Q: The target is an ArsR family transcriptional regulator from the TACK group: MEVEKVASALNSELRREILKVLAGEPETALGVLNKLKERGIKVRYRETVYRALEKLVEANLVEKFYKRGRGICYGLLVNHILLRIDEEKISIEGKKRIHSRSPVR
The starting binder is an antibody Fv, numbered sequentially along each chain: VH: EVQLVQSGAEVKKPGSSVKVSCKASGYTFTDYDMHWVRQAPGQGLEWIGYIDPEEGDTKYAQKFQGRVTLTSDKSTSTAYMELSSLRSEDTAVYYCARFDSRRINFDVWGQGTTVTVSS VL: DIQMTQSPSSLSASVGDRVTITCRASEHVYSVVSWYQQKPGKVPKLLIYNANKLQEGVPSRFSGSGSGTDFTLTISSLQPEDVATYYCQHFYREPFTFGQGTRLEIK
How does it sit?

A: Every structure and binding outcome here is computed, not measured. Heavy-chain Asp33, Tyr50 and Asp52 surround target Arg68. Heavy-chain Phe99 and Ser101 and light-chain Glu94 and Phe96 meet target Tyr66, on a strand, while heavy-chain Ile104 rests against target Lys64, Phe65 and Ile72. Light-chain His28, Tyr30 and Ser31 reach the target helix bearing Glu47 and Tyr50.

Q: How should the variant with heavy-chain Y50M and D52L rank against the start, our template?

A: Below it, by prediction. Both new side chains touch target Arg68, but its salt bridges to heavy-chain Asp52 and Asp33 disappear. Nonpolar contact seems a poor replacement for both.

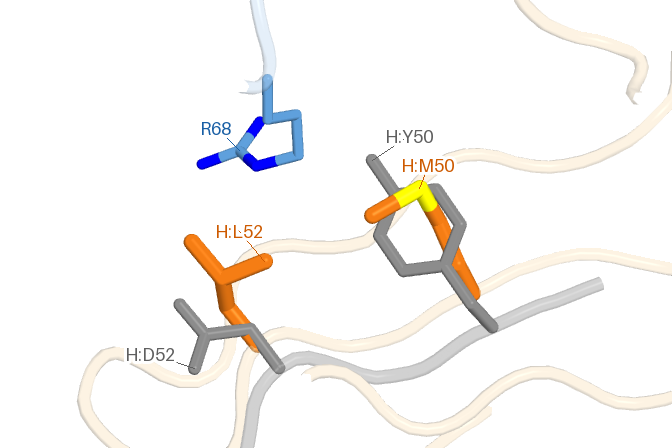
Heavy-chain Y50M and D52L beside target Arg68, with old side chains gray, new ones orange and target residues blue. In every panel, a dashed line is a polar contact in that particular model; the text goes by what most predictions agree on, which may be fewer bonds.

Q: How do you rate heavy-chain I104M with light-chain Y30Q and F96W?

A: Very harmful, most likely. The original residues cover the target's strands and its Tyr50. With all three replaced, no reliable binding pose is predicted, so the damage can't be traced to one substitution.

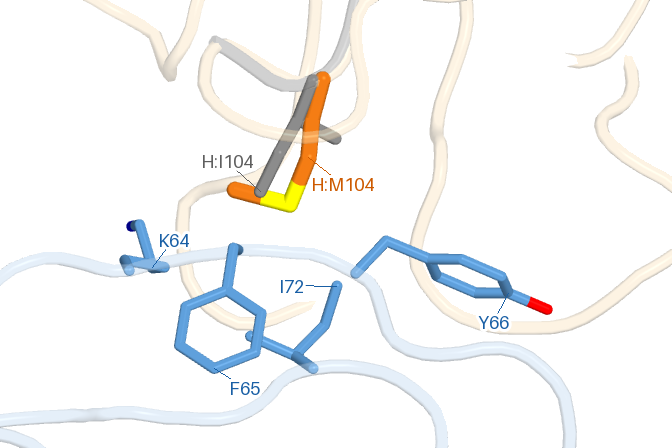
Heavy-chain I104M with target Lys64, Phe65, Tyr66 and Ile72.

Q: Would heavy-chain I104W with light-chain F91R and F96N make the binder better?

A: Probably not; it is predicted to be far worse, and its placement is uncertain. Enlarging the isoleucine while making two aromatic positions polar may disrupt the fit around target Tyr66 and Ile72.

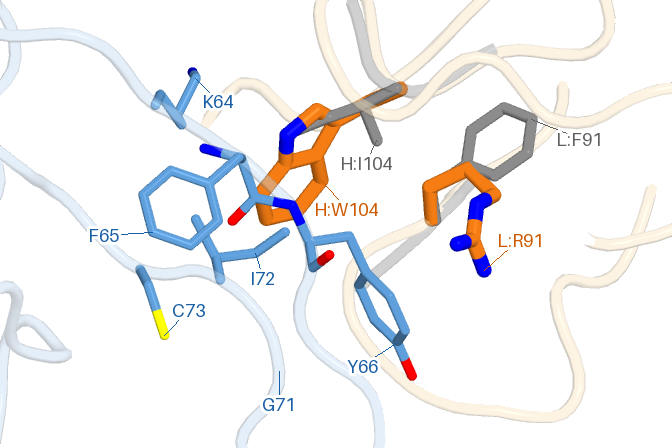
Heavy-chain I104W and light-chain F91R, laid onto the template's pose near target Tyr66 and Ile72.

Q: Where does light-chain Y30E rank?

A: Above the template in predicted binding, so it takes over. Like the tyrosine, this CDR-L1 glutamate lies against target Tyr50, but it adds a hydrogen bond to target Tyr74, whose hydroxyl suits a carboxylate. Light-chain Tyr92 also gains a hydrogen bond to target Arg46. These apparently outweigh a lost salt bridge between light-chain Lys53 and target Glu58.

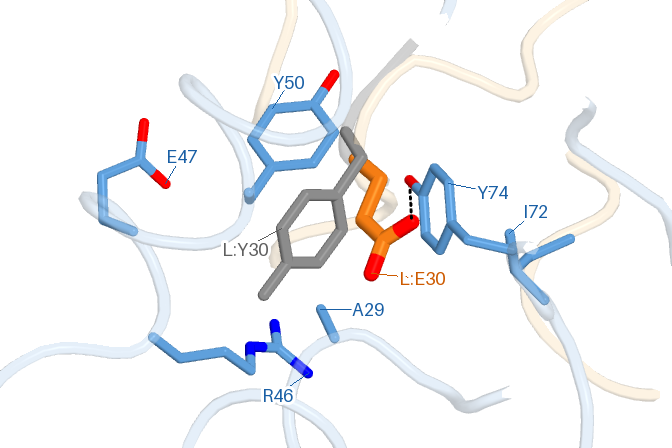
Light-chain Y30E among target Arg46, Tyr50 and Tyr74.

Q: What is your rating of heavy-chain D31S with light-chain F91N and F96W?

A: Harmful, the prediction suggests. The serine gives up a faint contact with target Arg105, the asparagine grazes target Tyr66 and Ile72 as before, and the tryptophan still meets Tyr66. These small contact changes don't explain the decline.

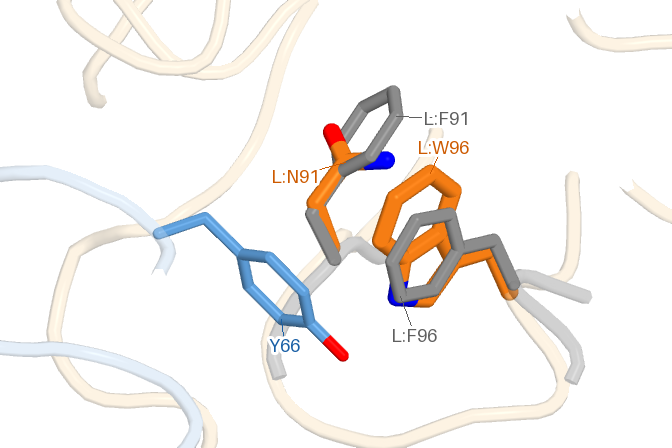
Light-chain F91N and F96W beside target Tyr66.

Q: Would heavy-chain T30A and S101G help?

A: Probably not; modelled binding is far worse. Both positions keep their backbone hydrogen bonds, to target Arg105 and Tyr66 respectively, but Tyr66 loses packing from the serine and from light-chain Glu94. Glycine might loosen CDR-H3, though its effect isn't isolated.

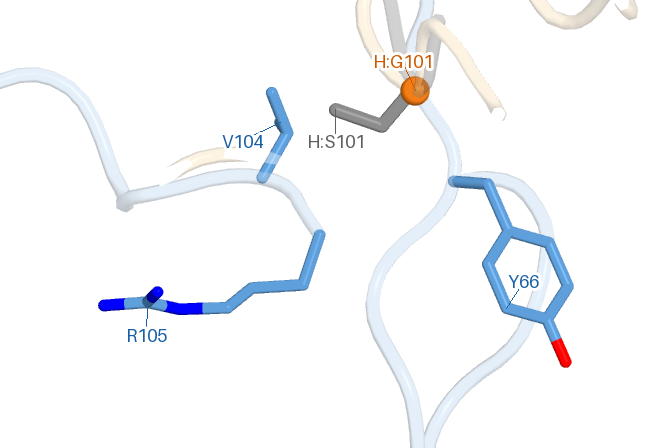
Heavy-chain S101G near target Tyr66, Val104 and Arg105.

Q: How does heavy-chain S101P compare with the template?

A: About level in the prediction, and the template stays. Proline keeps the backbone hydrogen bond to target Tyr66 without serine's packing, while heavy-chain Asp33 gains packing against target Arg68. The serine side chain appears dispensable.

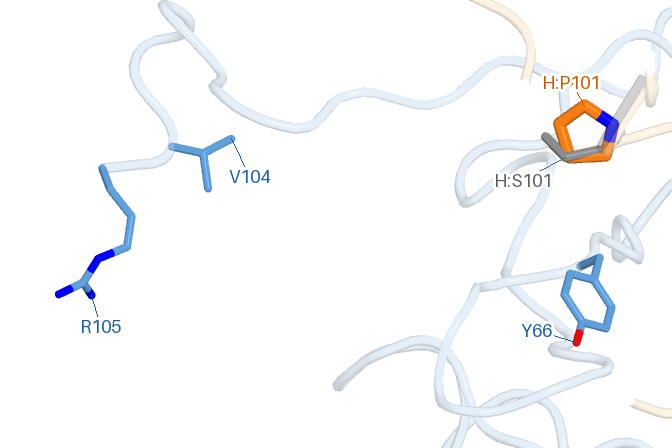
Heavy-chain S101P near target Tyr66, Val104 and Arg105.

Q: How would you rate light-chain E30N?

A: It is expected to harm binding. Asparagine stays against target Tyr50 and gains a backbone hydrogen bond with target Lys64, but drops the bond to target Tyr74. Light-chain Ser31 also loses its bond to Lys64, and light-chain Glu94 its packing against target Tyr66. Glutamate's reach or charge may matter here.

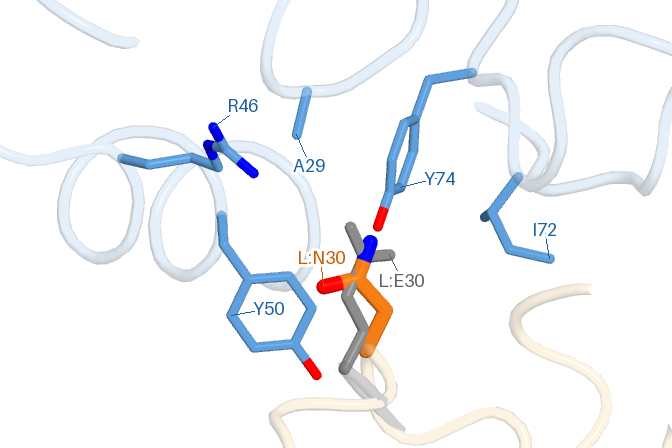
Light-chain E30N among target Arg46, Tyr50 and Tyr74.

Q: Would light-chain H28S improve things?

A: Probably not; predicted binding is worse. Histidine hydrogen-bonds to target Glu47 and leans on target Tyr50, whereas serine, presumably too short, makes no lasting contact. The bond from light-chain Glu30 to target Tyr74 goes too.

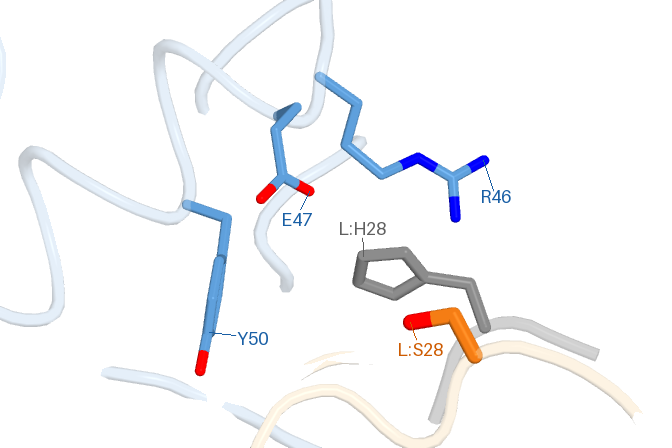
Light-chain H28S with target Arg46, Glu47 and Tyr50.

Q: Where do heavy-chain S101I and light-chain Y92V rank together?

A: Below the template, as modelled. Isoleucine keeps only the backbone bond to target Tyr66, and valine cannot make tyrosine's hydrogen bond to target Arg46. Since proline sheds the same serine packing harmlessly, the Arg46 bond is a plausible but unproven cause.

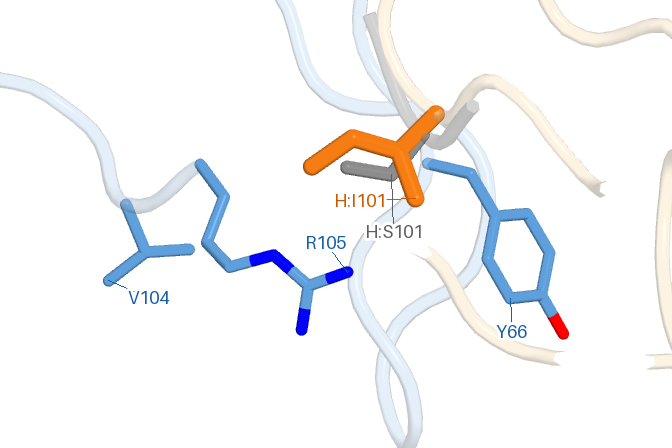
Heavy-chain S101I near target Tyr66, Val104 and Arg105.

Q: How do heavy-chain E55K and N105I rate?

A: Beneficial, by prediction, and this becomes the template. Neither position holds a steady contact with the target before or after, so the effect may be indirect, perhaps through loop shape or overall charge. Heavy-chain Ile104 now also meets target Tyr66, and light-chain Asn50 and Ser67 gain hydrogen bonds to target Lys64 and Tyr50 respectively.

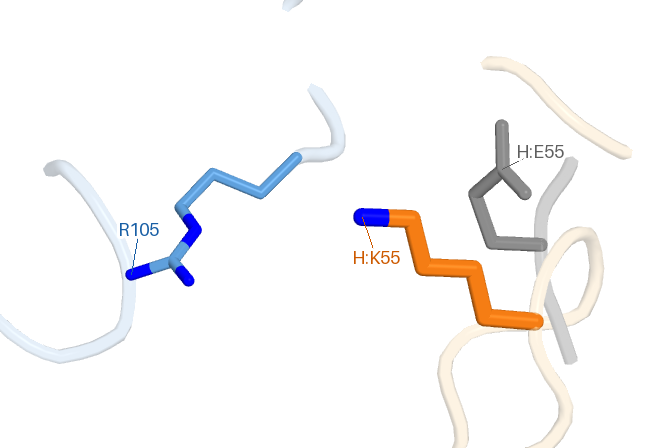
Heavy-chain E55K with target Arg105.

Q: Would heavy-chain D57E make a better binder?

A: Probably not; computed binding looks unchanged, so aspartate stays. Either acid forms a salt bridge from CDR-H2 to target Arg68, suggesting some latitude in length.

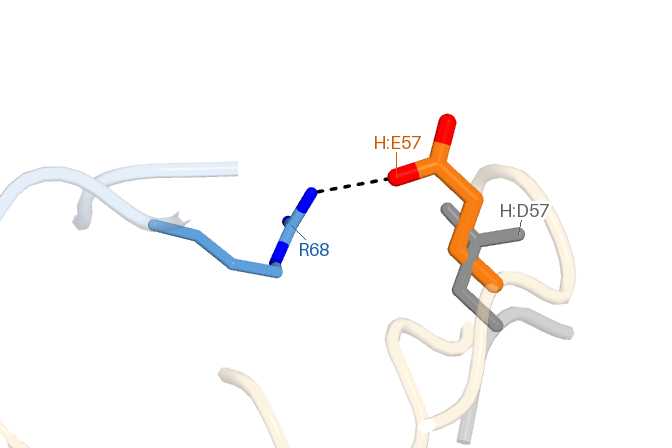
Heavy-chain D57E beside target Arg68.

Q: How should heavy-chain D52Q and S101E with light-chain N50D rank?

A: Above the template, by prediction, and all three carry forward. The new CDR-L2 aspartate turns a hydrogen bond with target Lys64 into a salt bridge, despite lying near target Glu54. The glutamate keeps the backbone bond to target Tyr66 without serine's packing, and the glutamine still touches target Arg68. That arginine loses its salt bridges to heavy-chain positions 52 and 57, and light-chain Ser67 loses its bond to target Tyr50. The Lys64 pairing may compensate, but no variant isolates it.

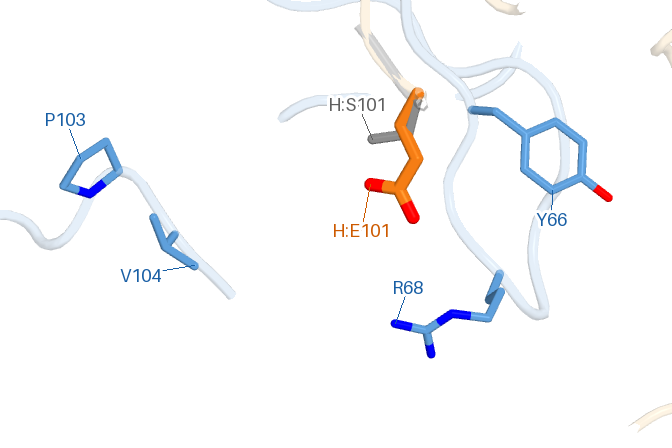
Heavy-chain S101E near target Tyr66 and Arg68.

Q: What rating goes to heavy-chain F99Y and R102D with light-chain E30R?

A: Severely harmful, most likely, with no dependable pose predicted. In the template, heavy-chain Phe99 meets target Tyr66, heavy-chain Arg102 pairs with target Glu63, and light-chain Glu30 bonds to target Tyr74. Two charge reversals could undo the polar contacts, though the individual effects are unknown.

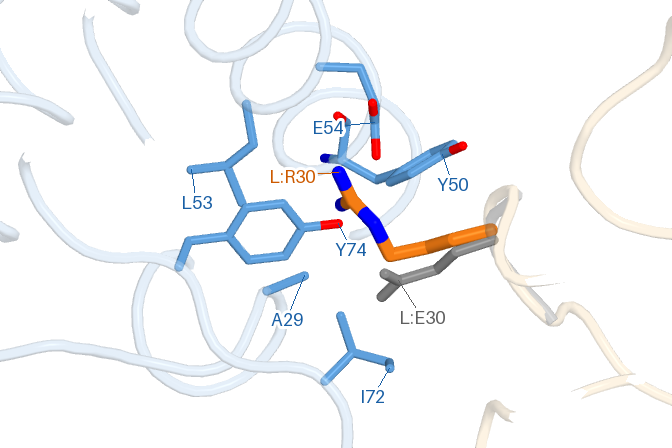
Light-chain E30R, laid onto the template's pose near target Tyr50, Glu54 and Tyr74.

Q: Would heavy-chain D33G and F99L with light-chain E94V be an improvement?

A: Probably not; the prediction is worse. Glycine abandons the packing and salt bridge with target Arg68, although heavy-chain Asp57 steps in. Leucine still lies against target Tyr66, but valine only brushes it and cannot replace glutamate's hydrogen bond. The missing acids may be the cost.

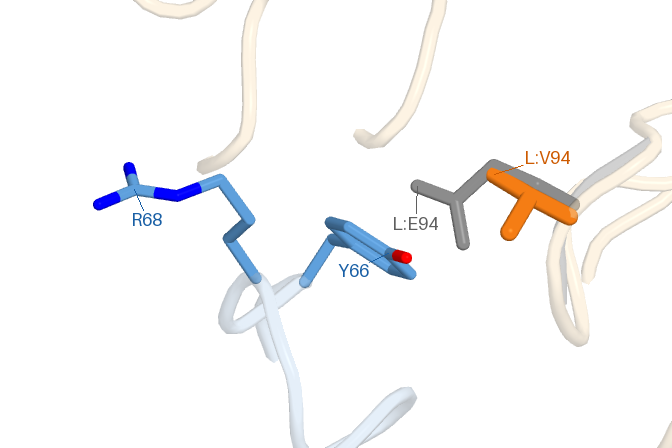
Light-chain E94V with target Tyr66 and Arg68.

Q: Where does heavy-chain I104L with light-chain E94M fall?

A: Below the template in modelled binding. Leucine touches the same strand residues as isoleucine, while methionine keeps glutamate's packing against target Tyr66 but loses its hydrogen bond. That points toward the bond, though leucine's different branching could contribute.

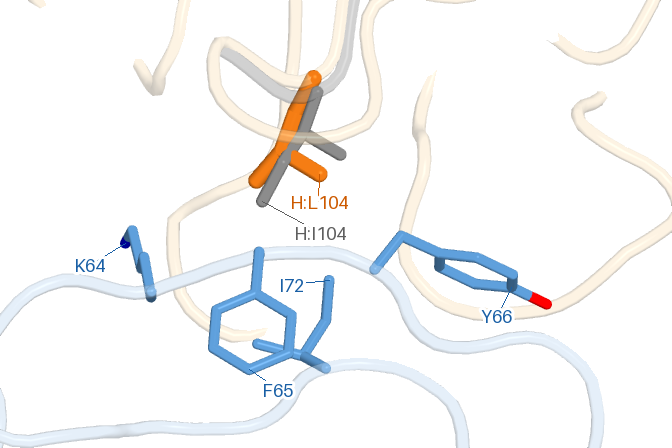
Heavy-chain I104L with target Lys64, Phe65, Tyr66 and Ile72.

Q: How do you rate light-chain F91T?

A: Harmful, according to the prediction. Both side chains only skim target Tyr66 and Ile72, so the contacts offer no explanation. The ring may support the antibody's own loops.

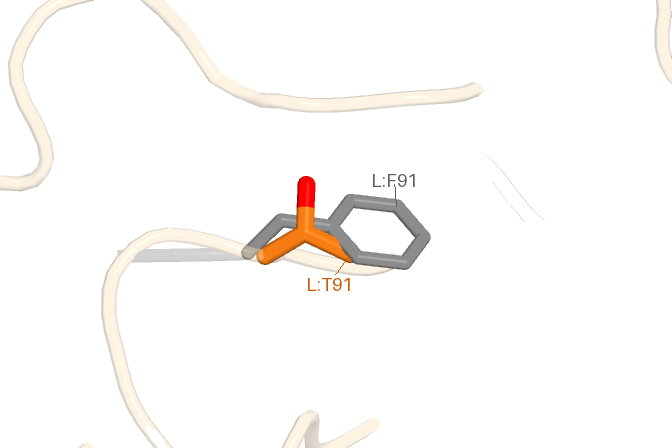
Light-chain F91T, with no target residue close enough to draw.

Q: Would light-chain H28Q and E94Y make the binder better?

A: Probably not; it is expected to be far worse. Glutamine keeps the hydrogen bond to target Glu47 but loses histidine's packing against target Tyr50. The new tyrosine does the reverse at target Tyr66, keeping the packing and losing the bond. Each site may need both kinds of contact.

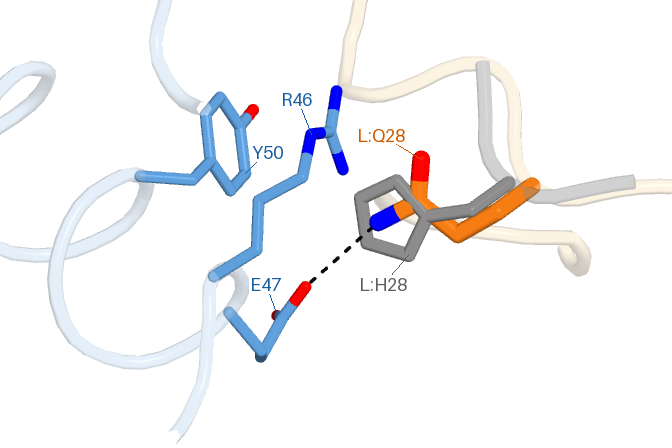
Light-chain H28Q with target Arg46, Glu47 and Tyr50.

Q: Which design comes out best overall?

A: The one with heavy-chain D52Q, E55K, S101E and N105I and light-chain Y30E and N50D. It is predicted to bind far better than the start, with a confidently modelled interface: VH: EVQLVQSGAEVKKPGSSVKVSCKASGYTFTDYDMHWVRQAPGQGLEWIGYIQPEKGDTKYAQKFQGRVTLTSDKSTSTAYMELSSLRSEDTAVYYCARFDERRIIFDVWGQGTTVTVSS VL: DIQMTQSPSSLSASVGDRVTITCRASEHVESVVSWYQQKPGKVPKLLIYDANKLQEGVPSRFSGSGSGTDFTLTISSLQPEDVATYYCQHFYREPFTFGQGTRLEIK

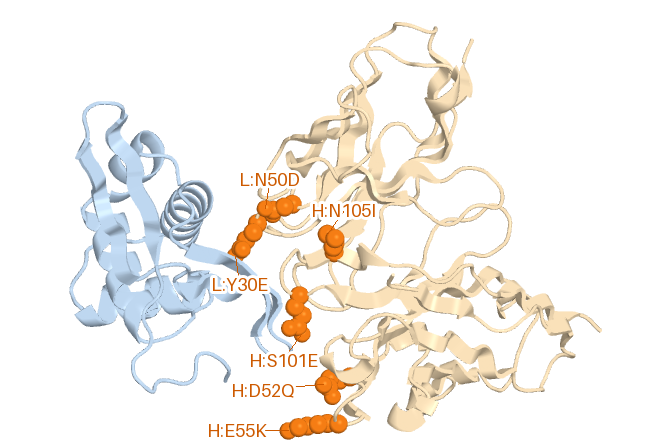
The final complex, with the target pale blue, the binder pale orange and side chains that differ from the start as orange spheres.

Q: What does this target want from a binder?

A: On the target's strands, the predictions favor hydrophobic packing around Tyr66 from heavy-chain Phe99 and Ile104 and light-chain Phe96, with hydrogen bonds from light-chain Glu94 and the backbone of heavy-chain position 101. That position accommodates serine, proline or, alongside other substitutions, glutamate.

Around the helix, they favor light-chain residues that both pack and hydrogen-bond: His28 for target Glu47 and Tyr50, Glu30 for target Tyr50 and Tyr74, and Tyr92 for target Arg46 and Ile72. They also favor complementary charges, pairing heavy-chain Asp33 with target Arg68, heavy-chain Arg102 with target Glu63, and light-chain Asp50 with target Lys64.

They disfavor the smaller side chains tried at light-chain His28, Glu30 and Phe91. On evidence from combined substitutions only, they also argue against leaving target Arg68 without an acid, replacing light-chain Glu94 or the hydrophobic cluster, reversing interface charges, or putting glycine at heavy-chain position 101.